Tuning a minibinder against a DUF86 protein

The target was a DUF86 domain-containing protein from Paenibacillaceae. Its site combined both ends of the chain, an acidic helix, the following loop and a nearby basic patch.

Target sequence: MYQVNREAIRRRLDAVPELAGALRELAERWSGTTLEGLAQERALHLAAEIVTDVGSDLIDGFFMRDAASYGDIVDIIAEEGVIGGDLAAGFRELAEVRGQLVRSYTEWPRHRLHPLTAWLADGLERFAREVNAYLERELGPFVAK

Starting 94-residue minibinder: GVEERIERLAVELAALKALSSAAYRLVSELAARRRRRRRRDDDFSDMENSPENREYQRARARSFALQIRLQGVRFELYDIFKREGLDEKIPLLA

Co-folded model of the target and the binder:
Amino acid sequence: MYQVNREAIRRRLDAVPELAGALRELAERWSGTTLEGLAQERALHLAAEIVTDVGSDLIDGFFMRDAASYGDIVDIIAEEGVIGGDLAAGFRELAEVRGQLVRSYTEWPRHRLHPLTAWLADGLERFAREVNAYLERELGPFVAK
Amino acid sequence: GVEERIERLAVELAALKALSSAAYRLVSELAARRRRRRRRDDDFSDMENSPENREYQRARARSFALQIRLQGVRFELYDIFKREGLDEKIPLLA
């Protein structure tokens, strides 16, 4: 019944293993340098873009309600059962971080490790798994019937 | 007879697949344009009544309607294939 841009979703999710590795290394080896801070900012921004771009593709392809904000993208896919509540809570916070990085980047505390950095290393890998499980669950019939 | 009905539904199925592919490509193009515009704002509400958003929503609605029709033809053919013992034709519905 649905027409989903699976190739676009796959392309975004293919970026997750490398990004998750970078987030894990940042969290494990954080010493507060400028280079680490800039890498964290870029990694958090990329994580937000992956989650919201994949979320937007799901909203469009499954004809979900339209989003009012980046944070609402996360709420919608959680309401539809794509992701669980704990992922939704973390990604909602990530959407807020995206706003800070885009509009308030001169005030970002560059030398401090953000709690989401460690959380996202596993959170993004779980997101990829839960999105793929949703796609297998919801798109099946003329693969299956 | 049933053979004639299968042939008509197969022709309709092919036509609906082609229309659905074209509708999907249009939705994809409009979604990409809309997403590029959105990247500048966290609040999407100002775009909601724009001509660009209305075009996108119309394209979505058309794509959805075509998918409903396509799925209806698929299920009808599936039912016929099961009743007539033509299970080898079921993969053609994909």
């Amino acid at each position: 019944m649905y027409q989903v841009n699976r190739e676009a979703i796959r392309r975004r999710l293919d970026a997750v293993p490398e990004l998750a590795g970078a987030l894990r290394e940042l969290a494990e080896r954080w010493s507060g340098t400028t280079l680490e801070g800039l890498a964290q900012e870029r990694a958090l921004h990329l994580a937000a873009e992956i989650v919201t771009d994949v979320g937007s593709d799901l909203i469009d392809g499954f004809f979900m309600r339209d989003a009012a904000s980046y944070g609402d993208i996360v709420d919608i896919i959680a309401e539809e059962g794509v992701i669980g509540g704990d992922l939704a809570a973390g990604f909602r916070e990530l959407a807020e971080v995206r706003g800070q990085l885009v509009r308030s980047y001169t005030e970002w505390p560059r030398h401090r490790l953000h709690p989401l950095t460690a959380w996202l290393a596993d959170g993004l890998e779980r997101f990829a798994r839960e999105v793929n499980a949703y796609l297998e669950r919801e798109l099946g019939p003329f693969v299956a019937k | 007879g049933v053979e004639e009905r299968i042939e008509r539904l197969a022709v309709e199925l092919a036509a609906l697949k082609a229309l659905s592919s074209a509708a999907y490509r249009l939705v994809s193009e409009l979604a990409a344009r809309r997403r590029r515009r959105r990247r500048r704002d966290d609040d999407f509400s100002d775009m909601e009544n724009s001509p660009e958003n209305r075009e996108y929503q119309r394209a979505r609605a058309r794509s959805f309607a075509l998918q409903i029709r396509l799925q209806g033809v698929r299920f009808e053919l599936y039912d016929i294939f099961k009743r007539e013992g033509l299970d080898e034709k079921i993969p053609l519905l994909a």

All structures and shifts in binding here came from computation, and none was measured. Each candidate was made from the incumbent, the best design up to that point, and its mutations were carried forward only if it ranked better.

1. R39K/F44Y changed binder Arg39, on helix 1 at the fringe of the site, and loop residue Phe44, which lay against target Ala67 through Tyr70 and Ile73. The ranking hardly moved. Lys39 formed salt bridges with target Glu49 and Asp53, while Tyr44 kept the packing but lost a backbone hydrogen bond to target Ala68, so the effects may have cancelled.

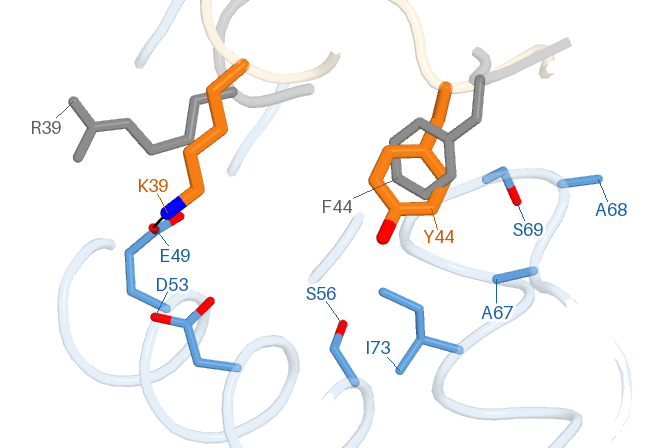
R39K/F44Y near target Glu49, Asp53 and Ala68, with old side chains gray, new ones orange and target residues blue. Throughout, dashed lines are the polar contacts of just the one model drawn; a bond that most other predictions lack is treated as absent in the text.

2. D42Y/F44Y paired the same tyrosine swap with replacement of the binder's loop residue Asp42, which bridged to target Arg98 and Arg103. The calculation disfavored it. No reliable complex emerged, but since Tyr44 had been tolerated in candidate 1, losing the acid beside two arginines was the likelier cause.

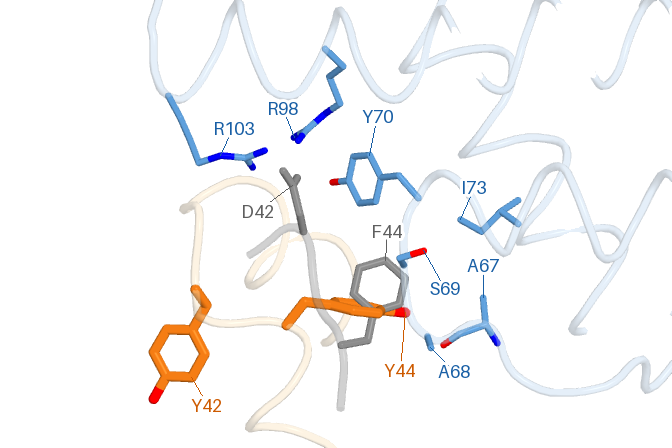
D42Y/F44Y with target Ala68, Tyr70, Arg98 and Arg103.

3. R38S/D41N altered binder Arg38, which bonded to target Asp66, Ala67 and Tyr70, and Asp41, which grazed Tyr70. The candidate ranked about level with the incumbent. Both new residues only brushed Tyr70; fresh packing of binder Val27 on target Asp60 may have offset the missing bonds.

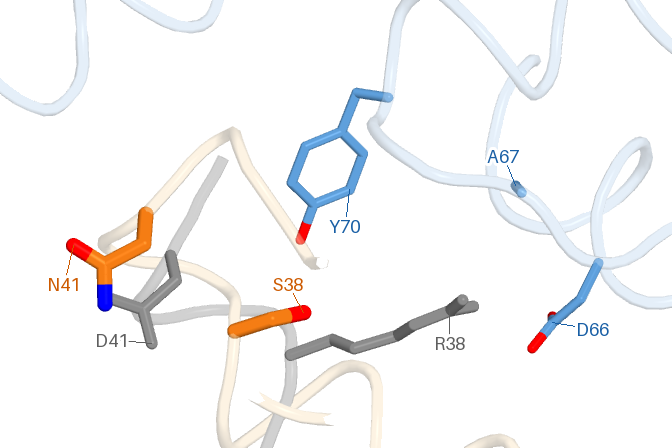
R38S/D41N beside target Asp66, Ala67 and Tyr70.

4. R34E/R35D reversed two charges on binder helix 1, where Arg34 paired with target Asp66, and Arg35 with target Asp57 close to Arg12. The result was a predicted loss. The binder could not be placed with confidence, plausibly because the new acids were repelled by the target's aspartates.

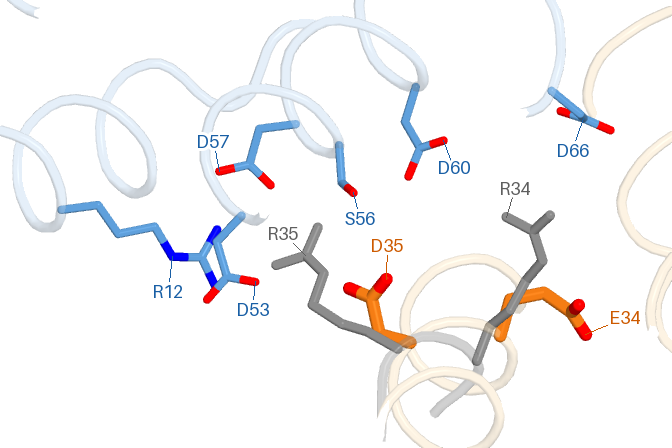
R34E/R35D with target Arg12, Asp57 and Asp66.

5. L93R replaced a leucine on binder helix 3 that rested on target Phe142. It ranked worse, and its binding mode was uncertain. A charged side chain was probably a poor substitute for leucine's nonpolar surface against that ring.

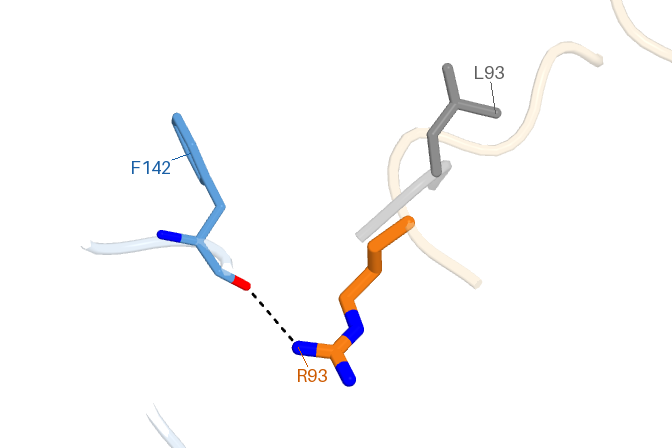
L93R and target Phe142.

6. R34Q/Y78A changed binder Arg34, the partner of target Asp66, and Tyr78 on helix 2, which had no consistent target contact. This pair was inferior by the score and gave no dependable pose. Losing the salt bridge would fit candidate 4, although removing the tyrosine could also have loosened the binder's fold.

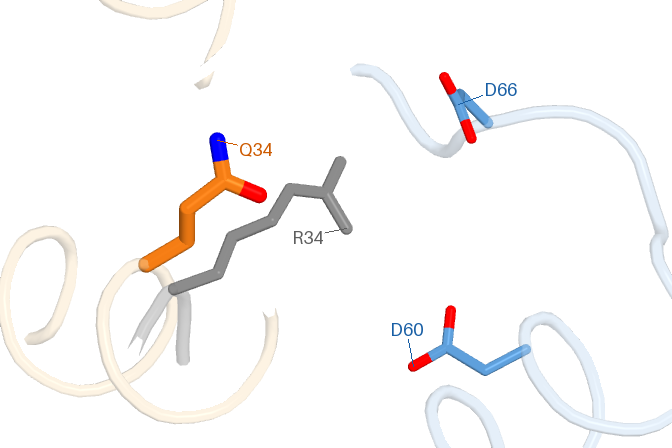
R34Q with target Asp60 and Asp66.

7. Q67Y put a ring on binder helix 2, where glutamine had packed against target Met1 and Gln3. Predicted affinity was higher, making this the incumbent. Tyr67 kept both contacts and also reached target Phe63, suggesting that the larger aromatic side chain filled this partly hydrophobic patch better.

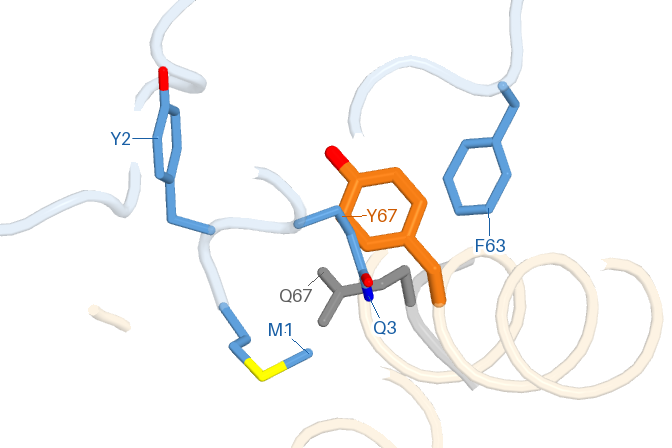
Q67Y among target Met1, Tyr2, Gln3 and Phe63.

8. R34N/R60F exchanged two binder arginines: Arg34, paired with target Asp66, and Arg60 on helix 2, which hydrogen-bonded to the backbone of target Ile59 and Met64. A large predicted loss followed, with no trustworthy pose. Asparagine lacks the charge and phenylalanine's ring cannot donate those hydrogen bonds, so either could have been responsible.

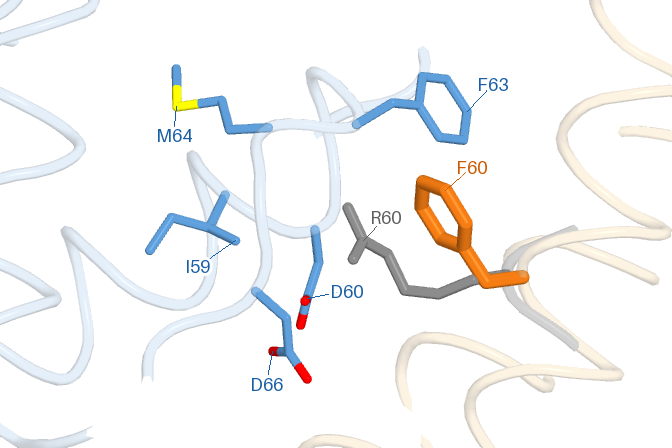
R60F, overlaid on the earlier design's pose, near target Ile59, Asp60 and Met64.

9. Y24F/D41V changed binder Tyr24 on helix 1, which lay along target Gln3 to Asn5 and bonded to their backbone, and Asp41, at the edge of target Tyr70. The calculation favored it, and both mutations were kept. Phe24 still packed on Gln3 and Asn5 without those bonds, while Val41 only skimmed the target. Neighboring binder Asp42 gained a backbone hydrogen bond with Tyr70, hinting at a better seated loop, but neither mutation was tested alone.

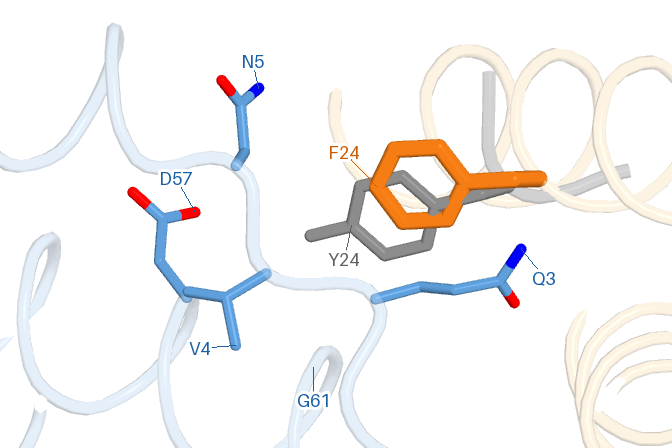
Y24F beside target Gln3, Val4 and Asn5.

10. F44T put a small, branched residue in place of the binder ring covering target Ala67 through Tyr70 and Ile73. Predicted affinity was lower. Thr44 made no lasting contact, and binder Arg38 lost its bridge to target Asp66, so the ring seemed to anchor its surroundings too.

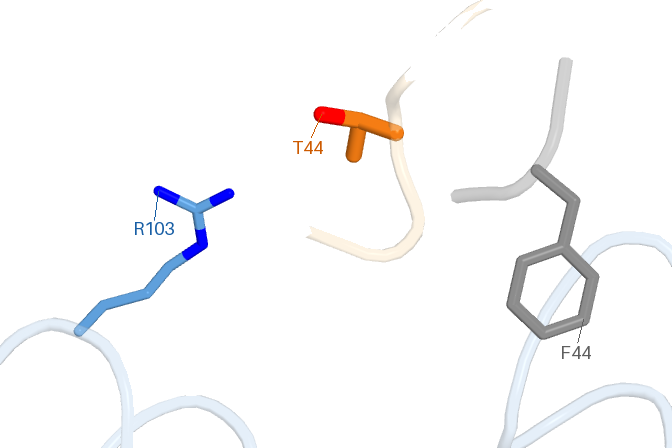
F44T, with the old binder overlaid on the new pose, and target Arg103.

11. F44M/R74Q replaced that same ring along with binder Arg74, which leaned on target Phe142 from helix 2. The pair ranked worse. Gln74 preserved the Phe142 contact, whereas Met44 scarcely reached target Ala68 and Ser69. Flexible methionine was the likelier culprit, lacking the ring's broad, flat face.

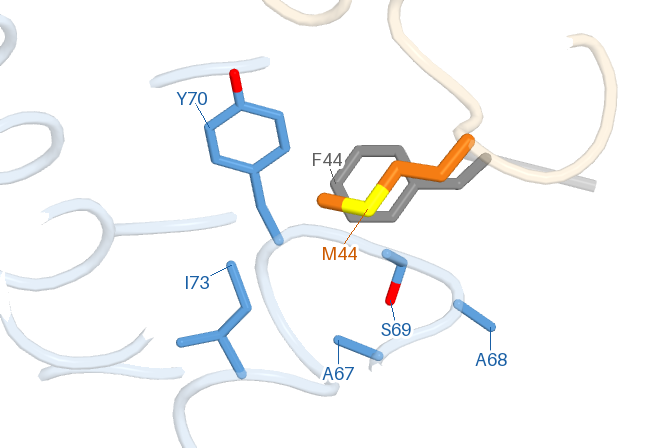
F44M against target Ala67 through Tyr70 and Ile73.

12. S20Q/R74Q again changed the arginine on target Phe142, now with binder Ser20 on helix 1, which hydrogen-bonded to target Gln3. This brought a predicted gain and a new incumbent. Gln20 packed on target Tyr2 and bonded to its backbone, and Gln74 touched target Met1 as well as Phe142. Longer reach at position 20 may have helped, though the credit could not be divided.

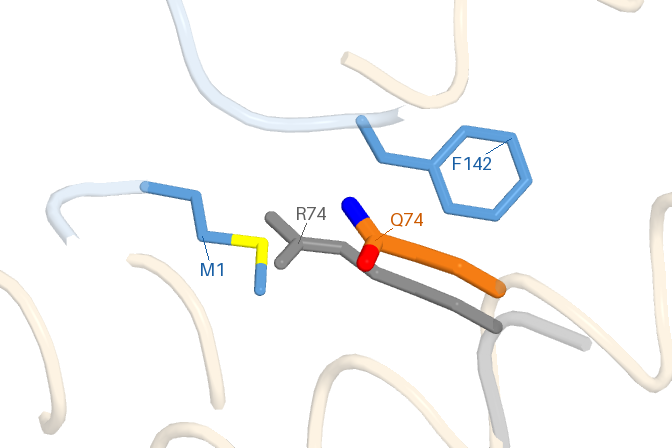
R74Q with target Met1 and Phe142.

13. S28M/Q74E altered binder Ser28, just within reach of target Asn5 from helix 1, and Gln74, which sat on target Met1 and Phe142. It was strongly disfavored by the calculation. Met28 packed on Asn5, but Glu74 left Phe142 and hardly met Met1, and binder Gln20 and Phe24 lost contacts with target Tyr2. An acid probably suited the nonpolar patch poorly, although methionine might also have shifted helix 1.

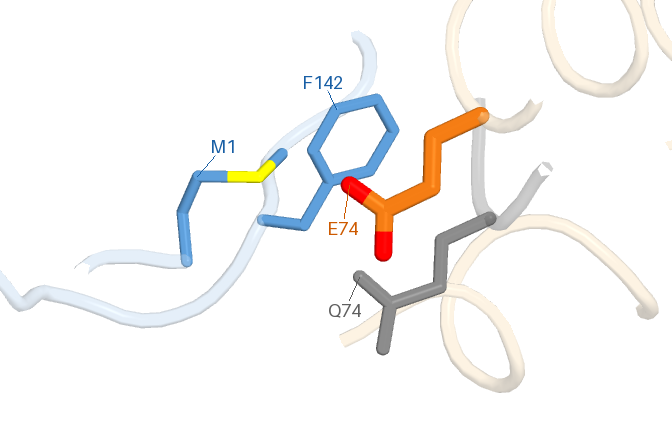
Q74E with target Met1 and Phe142.

14. F44L swapped the binder ring on target Ala67 through Tyr70 and Ile73 for an aliphatic side chain. It ranked far worse. Leu44 retained most contacts but missed Ile73, and binder Arg38 lost its bonds to target Asp66 and Ala67. This again suggested a need for an aromatic ring, though the contacts did not fully explain so large a drop.

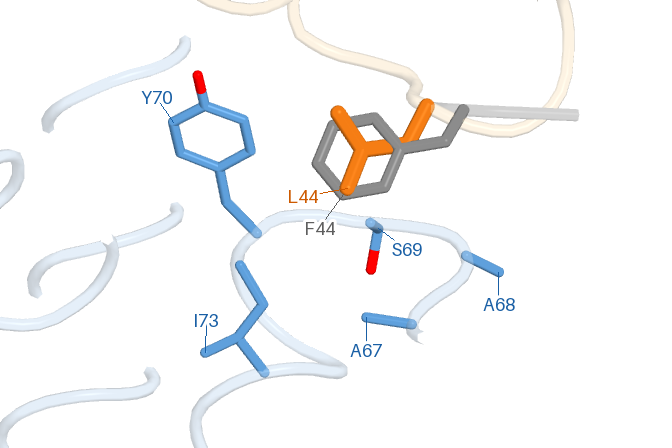
F44L beside target Ala67 through Tyr70 and Ile73.

15. R35K changed the binder arginine that bridged target Asp53 and Asp57 near Arg12. Predicted affinity was essentially unchanged. Lys35 lost the Asp53 bridge but still packed there and paired with Asp57, so either positive side chain appeared adequate.

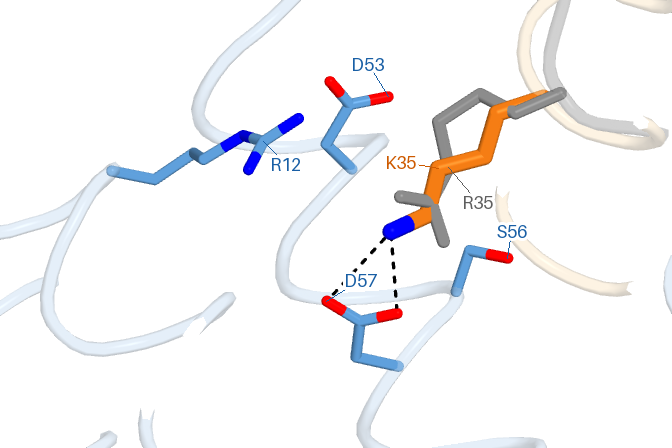
R35K among target Arg12, Asp53 and Asp57.

16. D42N/L70Q replaced binder Asp42, the partner of target Arg98 and Arg103, and Leu70 on helix 2, which touched target Met1. The candidate was inferior by the score. Asn42 hydrogen-bonded to Arg98 and Gln70 to the Met1 backbone, which probably failed to repay the lost salt bridges, the lost nonpolar packing, or both.

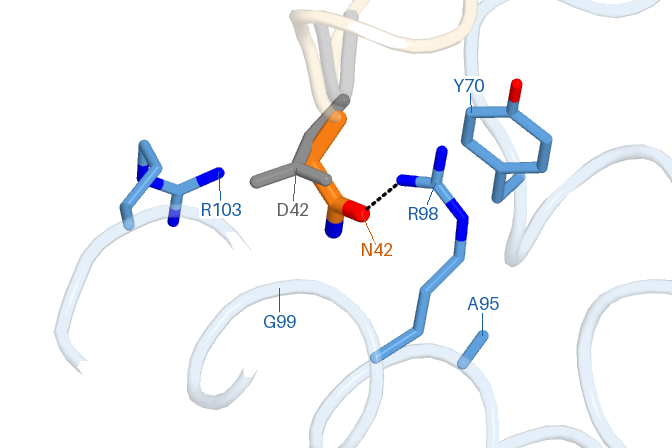
D42N near target Tyr70, Arg98 and Arg103.

17. S28Q/F64K changed binder Ser28, in marginal contact with target Asn5, and Phe64 on helix 2, which lay on target Phe63. It ranked better and became the incumbent. Gln28 both packed on and hydrogen-bonded to Asn5, while Lys64 maintained the Phe63 contact, presumably through its hydrocarbon stem. The amide pairing was a plausible source of the gain, but it was not isolated.

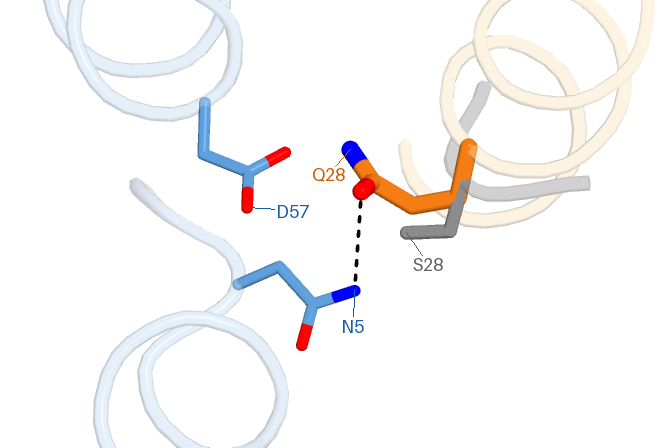
S28Q with target Asn5 and Asp57.

The best design overall was candidate 17, carrying S20Q/Y24F/S28Q/D41V/F64K/Q67Y/R74Q. It ranked far better than the start, with a confidently predicted interface.

Final sequence: GVEERIERLAVELAALKALQSAAFRLVQELAARRRRRRRRVDDFSDMENSPENREYQRARARSKALYIRLQGVQFELYDIFKREGLDEKIPLLA

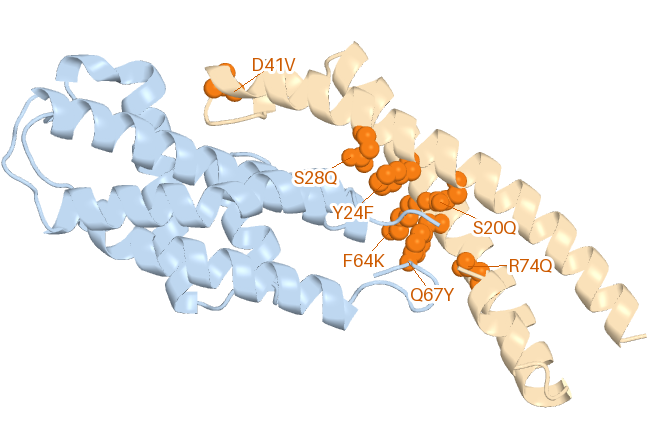
The final complex, with the target pale blue, the binder pale orange and side chains that differ from the start as orange spheres.

Around the target's chain ends, the predictions favored aromatic and neutral side chains. The clearest case was binder Tyr67 against target Met1, Gln3 and Phe63. Binder Gln20, Phe24 and Gln28 lined target Tyr2 to Asn5, though each arrived with a second mutation. Target Phe142 was covered by residues including binder Gln74 and Leu93, and candidates with an acid at 74 or arginine at 93 were disfavored.

Elsewhere, the predictions favored matched charges and an aromatic anchor: binder Arg34, Arg60 and arginine or lysine at 35 facing the target's aspartates, Asp42 facing target Arg98 and Arg103, and Phe44 on the target loop around Ala68. The changes to avoid were nonaromatic residues at binder position 44 and, on the less direct evidence of paired mutations, removal of the charges at 34, 42 or 60.